The binder covered the active-site pocket of a protein-tyrosine-phosphatase from Pseudomonadota, together with the aromatic loops around it and a neighboring stretch rich in acidic side chains.

Target sequence: MTIHLLFVCLGNICRSPMAEFLMREKIKQAGLETVIKTSSAGTSGWHDGEDMHCGTADILDQCHIDSTGFRSKKVQRQHWQEFDYIIAMDNSNLQDLERLFGHHPDKLFKITELCPDLGYDHIPDPWYSKDFNQTYQLLNPCCDALLARLREKHHL

Starting minibinder, 71 residues: VRRRRFTPREAREAVRELFRELRRLGLYNGEDPEREARYRAHAERKLLRARTRDEGDRFLVERKRQFIFPS

In silico complex, binder last:
């Protein structure tokens, strides 16, 4: 049985692609790449079909993570049955997803809920700050916590 | 409009003009020259991989949009 993760932010070019590829690398290093799959989407269609932001690509390059082939897409209703977990970056993403799918905290939640000691209750959009390193510094431990949670819950 | 692929010189010039425009519009801060060099090198590689001039031109529009609209 395969576990499907969907990371969601506003535009699907900065935060959620970074989470997708960071998490995919962590899953690979844990030997779980046939068991856990990652994807990402945006709550808006503003950037559909675009590559990820160069700031996100830059971070992934520094981590030696290949993201070739990535294209931004909008979240759709069929993603509910296609994904086991749908993971928001901030409250606005979560509210938009809850309008689409309803309130389901075991499947649909904000990534920072997994790291209560992080000092942040959301992943800020680096579009405003231009600080993609902050995005990485926040997402990296959240993805570690997510992987640990999935391994415990699914006995991996 | 030429339909040939970007040459390396054309790619460097197009990316230079993109970042000059972004700075003029207040959409990009050039305070980190090493980061800008990496962003420019990445954009140049995308243009050189474009199979047609039109594909490269669309990429430049796409890249500019990513600085205009929130993500």
């Amino acid at each position: 049985m395969t576990i499907h993760l969907l990371f969601v932010c506003l535009g699907n070019i900065c935060r959620s692609p970074m989470a997708e590829f960071l998490m995919r690398e962590k899953i690979k290093q844990a030997g779980l790449e046939t068991v856990i799959k990652t994807s990402s989407a945006g709550t808006s269609g503003w950037h559909d079909g675009e590559d990820m932001h160069c700031g996100t690509a830059d971070i992934l390059d520094q981590c030696h993570i290949d993201s070739t082939g990535f294209r931004s897409k909008k979240v759709q209703r069929q993603h509910w049955q296609e994904f086991d977990y749908i993971i928001a970056m901030d409250n606005s993403n979560l509210q938009d997803l809850e309008r689409l799918f309803g309130h389901h905290p075991d499947k649909l939640f904000k990534i920072t809920e997994l790291c209560p000691d992080l000092g942040y209750d959301h992943i800020p959009d680096p579009w405003y700050s231009k600080d993609f390193n902050q995005t990485y510094q926040l997402l990296n431990p959240c993805c570690d916590a997510l992987l640990a949670r999935l391994r415990e819950k699914h006995h991996l | 409009v030429r339909r040939r692929r970007f040459t390396p010189r054309e790619a460097r010039e197009a990316v230079r003009e993109l970042f000059r425009e972004l700075r003029r519009l207040g959409l990009y801060n050039g305070e980190d020259p090493e980061r800008e060099a990496r962003y420019r090198a990445h954009a140049e590689r995308k243009l050189l991989r474009a199979r047609t001039r039109d594909e490269g031109d669309r990429f430049l529009v796409e890249r500019k949009r990513q600085f205009i609209f929130p993500s």

The binder's second helix lay against target C54 through D58, and its third helix met target E50 through C54. Its C-terminal tail ran past target W46, H47 and W127 and ended beside target G11, I13, C14 and D125. All structures and binding outcomes here were computed rather than measured. Each trial mutated the best design so far, the incumbent, and was judged against it.

Trial 1 made H42K+Q66H. Binder H42 had rested on target A57, while binder Q66 touched target I13 and H53 and hydrogen-bonded to E50, D51 and W127. The variant was predicted to behave much like the incumbent and was not kept. The lysine added a salt bridge to target D61, and the histidine preserved most of glutamine's contacts but lost the backbone bond to target W127. Small gains and losses may have cancelled.

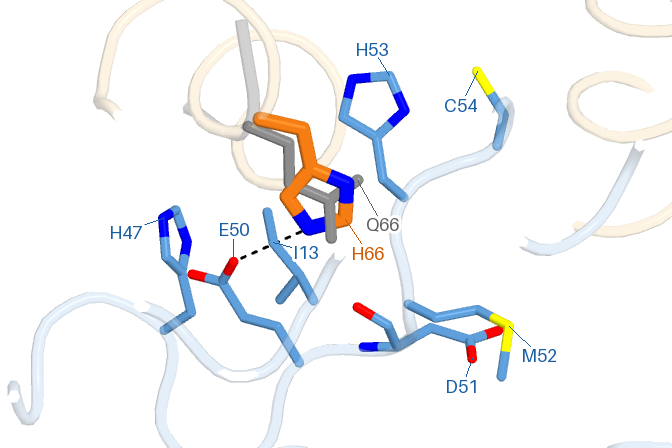
Q66H is shown near target I13, E50, D51 and H53, with the old side chain gray, the new one orange and target residues blue. In every panel, a dashed line is a polar contact in that particular model; the text follows the consensus of the predictions, so the two can differ.

Trial 2 made F69I+S71A in the tail. Binder F69 had offered only a backbone hydrogen bond to target W127, and binder S71 sat against target I13 and C14, bonding to G11 and D125. The binder ended up with far better predicted binding and became the incumbent. The isoleucine packed against target W46 and H47 and added a backbone bond to H47, while the alanine gave up target D125 and touched W127. Closer nonpolar packing probably helped, although the two contributions could not be separated.

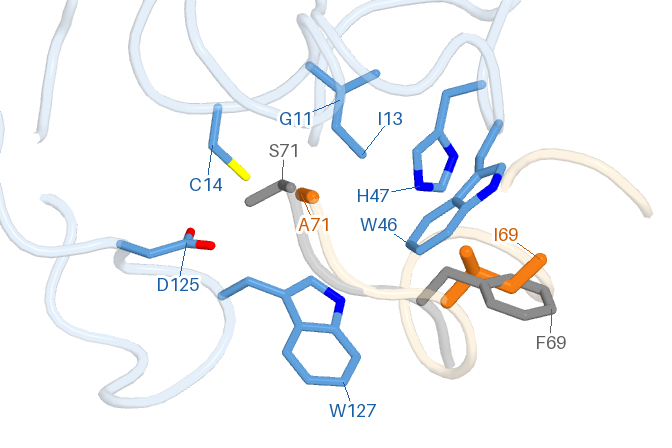
F69I+S71A is shown among target I13, C14, W46, H47, D125 and W127.

Trial 3 made R63V+I69F. Binder R63 had leaned on target C54, and binder I69 on target W46 and H47. The predicted outlook was strongly negative, and the incumbent stayed. Valine made no lasting contact, and phenylalanine lost both the packing on target W46 and the backbone bond to H47. Valine was probably too short, and the rigid ring may have fitted the aromatic surface poorly.

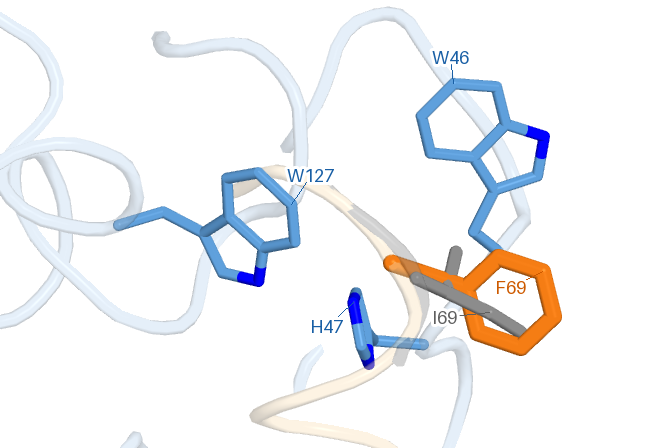
I69F is shown beside target W46, H47 and W127.

Trial 4 made F19Y+H42Q. Binder F19, in the first helix, had no consistent target contact, and binder H42 still lay on target A57. The pair yielded a tighter predicted binder and was carried forward. The tyrosine grazed target C54, while the glutamine packed on that cysteine and hydrogen-bonded to its backbone. Binder Q66 also shifted its bonds from target E50 and D51 to the backbone of M52 and C54. Better pairing with this backbone segment plausibly explained the gain.

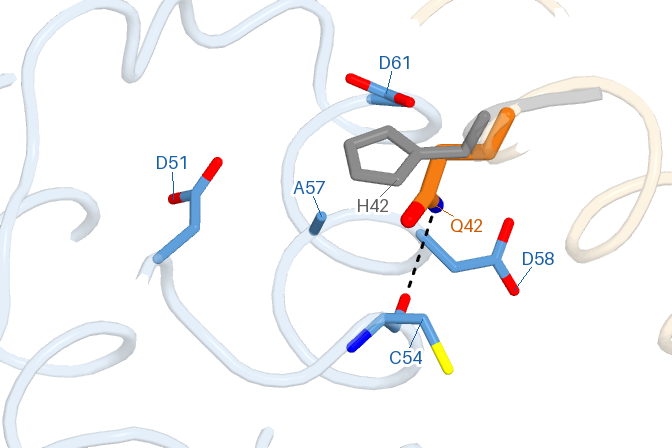
H42Q is shown near target C54, A57 and D58.

Trial 5 made I69F+A71S, restoring the original tail. Binder I69 had covered target W46 and H47, and binder A71 touched target I13, C14 and W127. The computed effect on binding was unfavorable, so the incumbent stood. Serine regained a hydrogen bond to target D125, but phenylalanine lost isoleucine's packing. The polar bond apparently did not compensate.

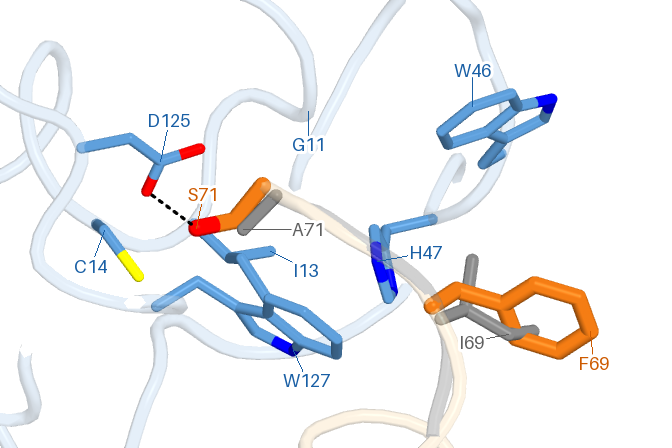
I69F+A71S is shown with target I13, W46, H47, D125 and W127.

Trial 6 made R65L+A71N. Binder R65 had formed a salt bridge with target E50 and a hydrogen bond to the W46 backbone, while binder A71 occupied the pocket. The predicted outcome was a large loss, and the pair was dropped. Leucine only brushed target H47 and E50, whereas asparagine kept the pocket contacts and bonded to target D125. Losing arginine's polar anchoring was a likely cause, though burying an amide may also have been costly.

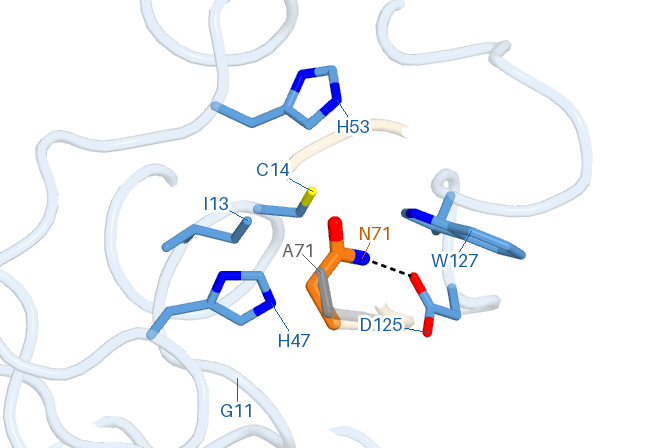
A71N is shown among target G11, I13, C14, D125 and W127.

Trial 7 made R38N+Q66Y. Binder R38 had formed a salt bridge with target D58, and binder Q66 lay on target H53, bonding to the backbone of M52 and C54. The variant was predicted to be a severely compromised binder and was discarded. It could not be placed reliably on the target, so its contacts were unknown. Removing the charge or crowding a snug site with tyrosine could have been responsible.

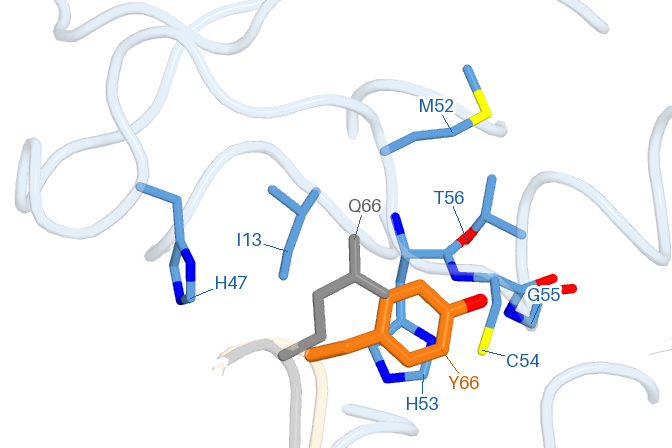
Q66Y is overlaid on the incumbent's pose near target I13, M52, H53 and C54.

Trial 8 made R35I+R38Y. Binder R35 had skimmed target D58 and K130, next to the bridge between binder R38 and target D58. Predicted binding ended up far worse, leaving the incumbent in place. The tyrosine touched target D58 and hydrogen-bonded to D61, but the salt bridge was gone. Binder Y39 also left target D58, and binder Q42 lost its bond to target C54, suggesting that the arginine had helped seat the second helix.

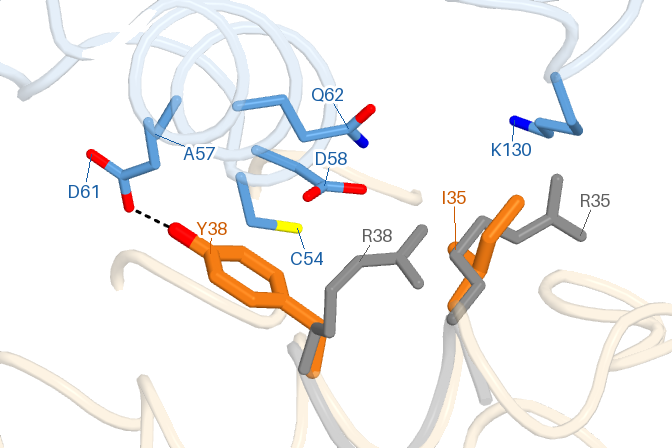
R35I+R38Y is shown facing target D58, D61 and K130.

Trial 9 made Y19I+I69L. Binder Y19 had lightly touched target C54, and binder I69 lay against target W46 and H47. The computed outlook was strongly negative, and neither mutation was kept. Binder I19 made no stable contact, while the leucine lost target W46 and the backbone bond to H47. Phenylalanine had also missed that tryptophan, so isoleucine's branching may have mattered more than hydrophobicity alone, although position 19 could have contributed.

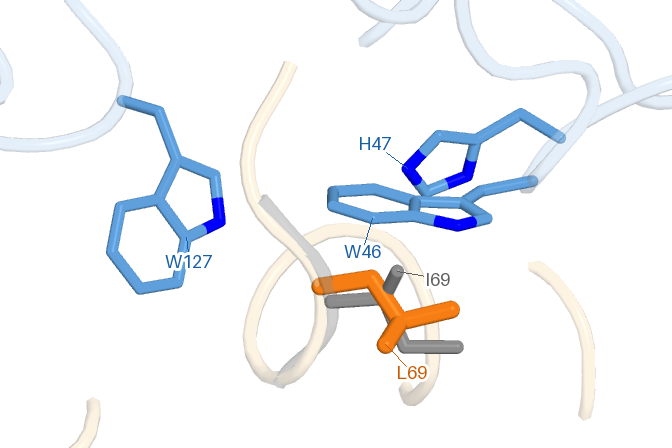
I69L is shown beside target W46, H47 and W127.

Trial 10 made K46L+Q66H. Binder K46 had formed a salt bridge with target D51, and binder Q66 bonded to the backbone of target M52 and C54. These mutations yielded a binder predicted to be about equal to the incumbent, which was retained. Leucine lost the bridge, while histidine touched target I13 and H53 and bonded to E50 and the D51 backbone. The bridge seemed dispensable, and histidine again appeared a workable polar substitute.

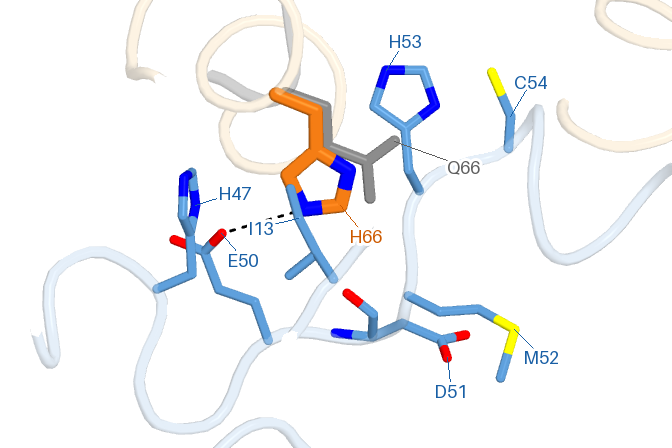
Q66H is shown near target I13, E50, D51 and H53.

Trial 11 made R38A+Q66Y, replacing the binder's salt-bridge partner for target D58 and the glutamine that bonded to target M52 and C54. The predicted effect was highly unfavorable, and the variant was set aside. No trustworthy bound arrangement emerged, so contacts could not explain the result. As in trial 7, the missing arginine and the added tyrosine remained confounded.

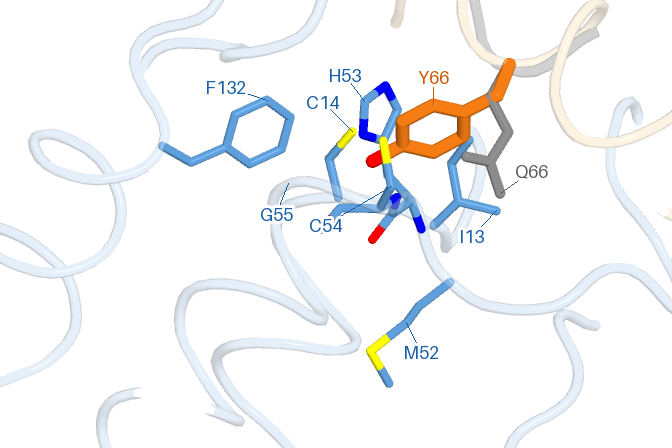
Q66Y is superimposed on the incumbent's pose beside target I13, H53, C54 and F132.

Trial 12 made R65M+F67M. Binder R65 had held target E50 and the W46 backbone, and binder F67 rested on target C54. Against the incumbent, the prediction was a large loss, and both mutations were dropped. The methionines made only glancing contacts, and binder Q66 lost its bonds to target M52 and C54. Flexible, neutral side chains probably replaced neither the charge nor the broad ring that steadied this helix.

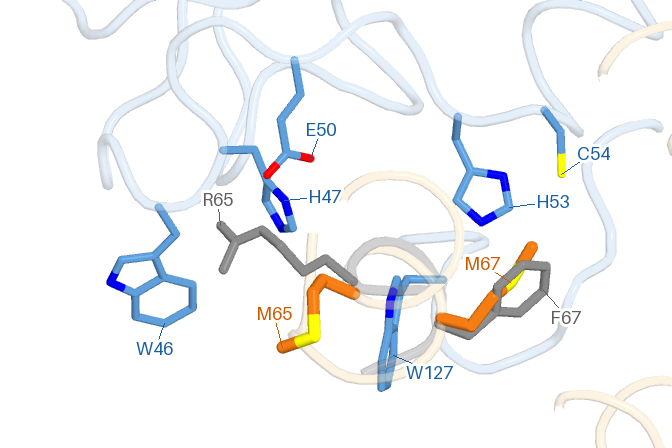
R65M+F67M is shown with target W46, H47, E50, H53, C54 and W127.

Trial 13 made R63V+Q66L. Binder R63 had lain against target C54, whose backbone was engaged by binder Q66. In the prediction, the variant behaved as a much weaker binder, and it was rejected. Its position on the target was too uncertain to assign contacts. Leucine's side chain cannot hydrogen-bond, a plausible liability here, but R63V had also been part of an earlier large loss.

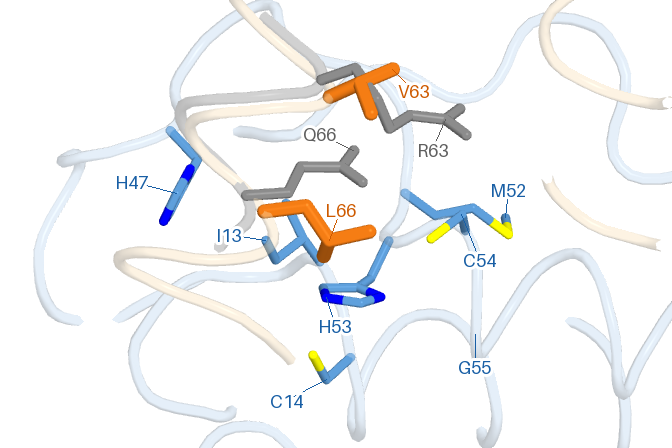
R63V+Q66L is laid onto the incumbent's pose near target I13, M52, H53 and C54.

Trial 14 made R35Q+E62N. Binder R35 had just reached target D58 and K130, while binder E62 touched target E50, bonded to the D51 backbone and formed a salt bridge with target R71. The design ended up with better predicted binding and became the incumbent. Binder Q35 had no persistent contact, and the asparagine kept only the packing on target E50. Binder Q66, however, regained target I13 and the D51 backbone. The benefit may have been indirect, since the mutated residues' own contacts did not explain it.

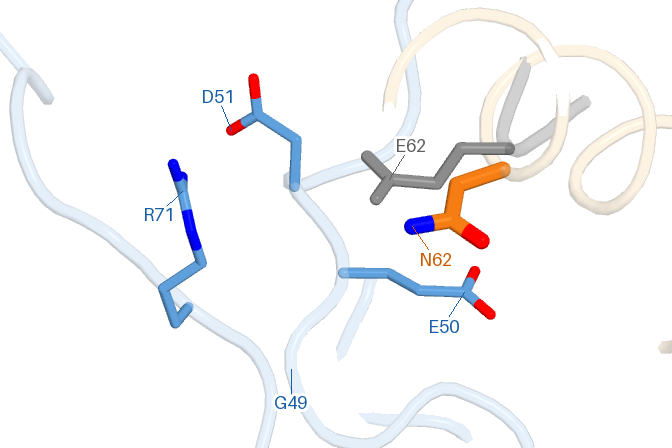
E62N is shown near target E50, D51 and R71.

Trial 15 made R38K+Q66F. Binder R38 had paired with target D58, and binder Q66 now bonded along the backbone of target D51, M52 and C54. The predicted outlook was strongly negative, so the incumbent remained. Lysine kept the charge but not the salt bridge, and phenylalanine packed against the target loop without glutamine's side-chain bonds. Binder R63 and F67 also came away from target C54. Reach and hydrogen-bond geometry seemed to count for more than charge or bulk alone.

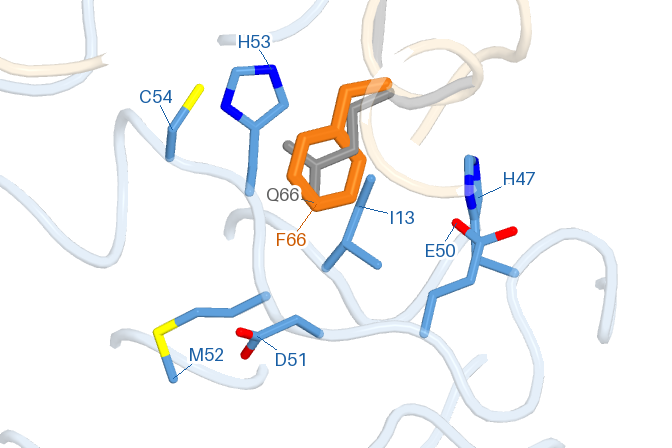
Q66F is shown among target I13, D51, M52, H53 and C54.

Trial 16 made F67Q+A71L. Binder F67 had covered target C54, and binder A71 nestled against target I13, C14 and W127. The pair yielded a far looser predicted binder and was not adopted. The new glutamine hydrogen-bonded to target H53, and leucine additionally reached target H47 and H53, but binder Q66 lost its bonds to target M52, C54 and W127. A bulkier terminus or the missing ring may have displaced the end of the helix.

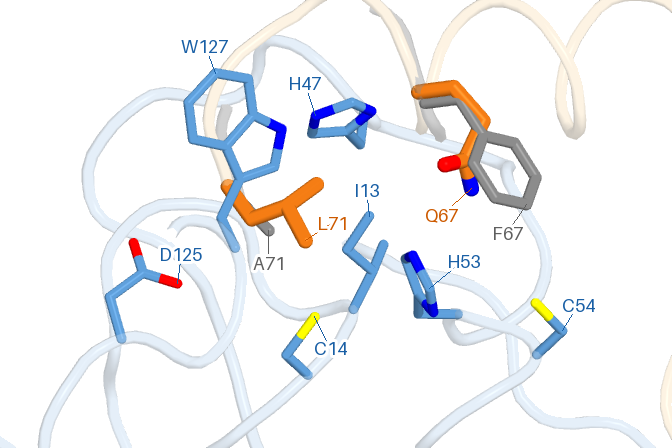
F67Q+A71L is shown with target I13, C14, H47, H53, C54 and W127.

Trial 17 made Q42R+N62R. Binder Q42 had touched and hydrogen-bonded to target C54, and binder N62 rested on target E50. The computed effect was unfavorable, and the incumbent was kept. Binder R42 left target C54 and formed a salt bridge with D61, while binder R45 lost its own bridge to that aspartate. Binder R62 added a bond to the backbone of target G49. The design apparently sacrificed a useful backbone contact merely to exchange one salt bridge for another.

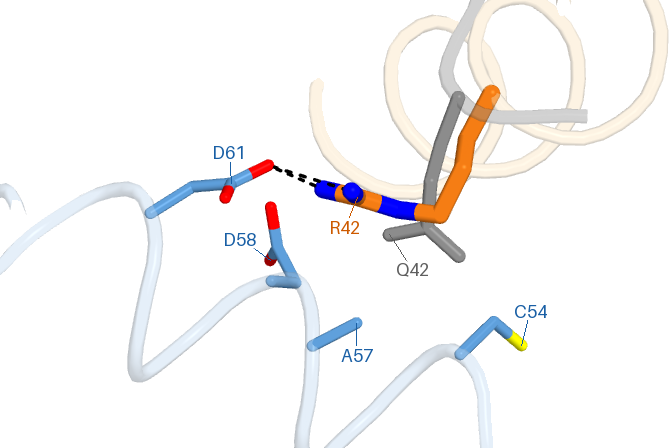
Q42R is shown facing target C54, A57, D58 and D61.

Trial 18 made E55D+N62G. Binder E55 had no regular partner on the target, and binder N62 lay on target E50. Relative to the incumbent, the predicted outcome was a wash, and the pair was not kept. The aspartate likewise made no lasting contact, and glycine scarcely met target E50, suggesting that side-chain packing at binder position 62 contributed little.

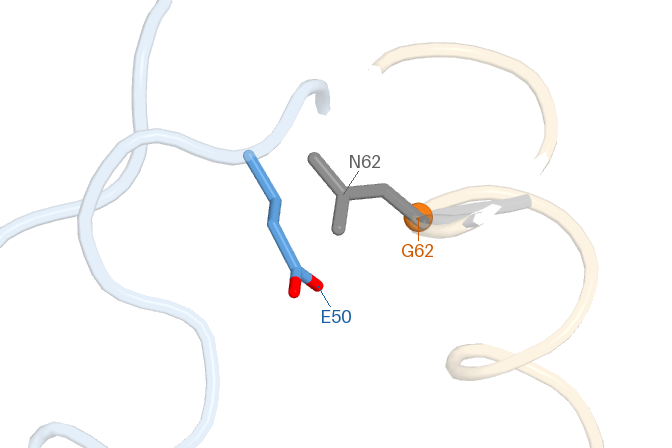
N62G is shown beside target E50.

The best design was the incumbent from trial 14, carrying F19Y+R35Q+H42Q+E62N+F69I+S71A. It was predicted to bind far better than the starting design, and its interface was modeled with confidence.

Final sequence: VRRRRFTPREAREAVRELYRELRRLGLYNGEDPEQEARYRAQAERKLLRARTRDEGDRFLVNRKRQFIIPA

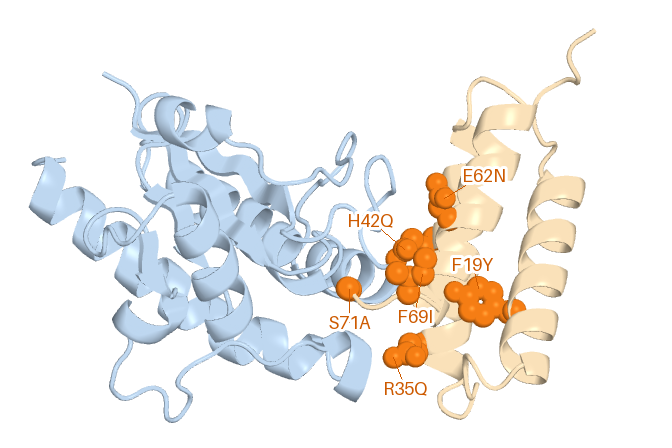
The final complex is shown with the target pale blue, the binder pale orange and side chains that differ from the start as orange spheres.

Because mutations came in pairs, the preferences at single positions remained inferences. In the binder's tail, the predictions favored isoleucine at 69 against target W46 and H47, and a small nonpolar alanine at 71 in the pocket. Phenylalanine or leucine at 69, and serine, asparagine or leucine at 71, accompanied weaker predicted binding, even when a hydrogen bond to target D125 appeared.

On the binder's helices, the predictions favored arginines at 38 and 65 for target D58 and E50, with binder Q42, R63 and F67 gathered around target C54. Binder position 66 called for a moderately sized hydrogen-bonding side chain: glutamine served and histidine was tolerated, whereas tyrosine, phenylalanine and leucine appeared only in large predicted losses. Binder Y39 and P70 also lined the interface but were untested, while positions 35, 46, 55 and 62 allowed some change. Overall, the predictions favored a closely fitted tail, hydrogen bonds to the target backbone from D51 to C54, and both arginine anchors, and they disfavored trading these for extra bulk or charge.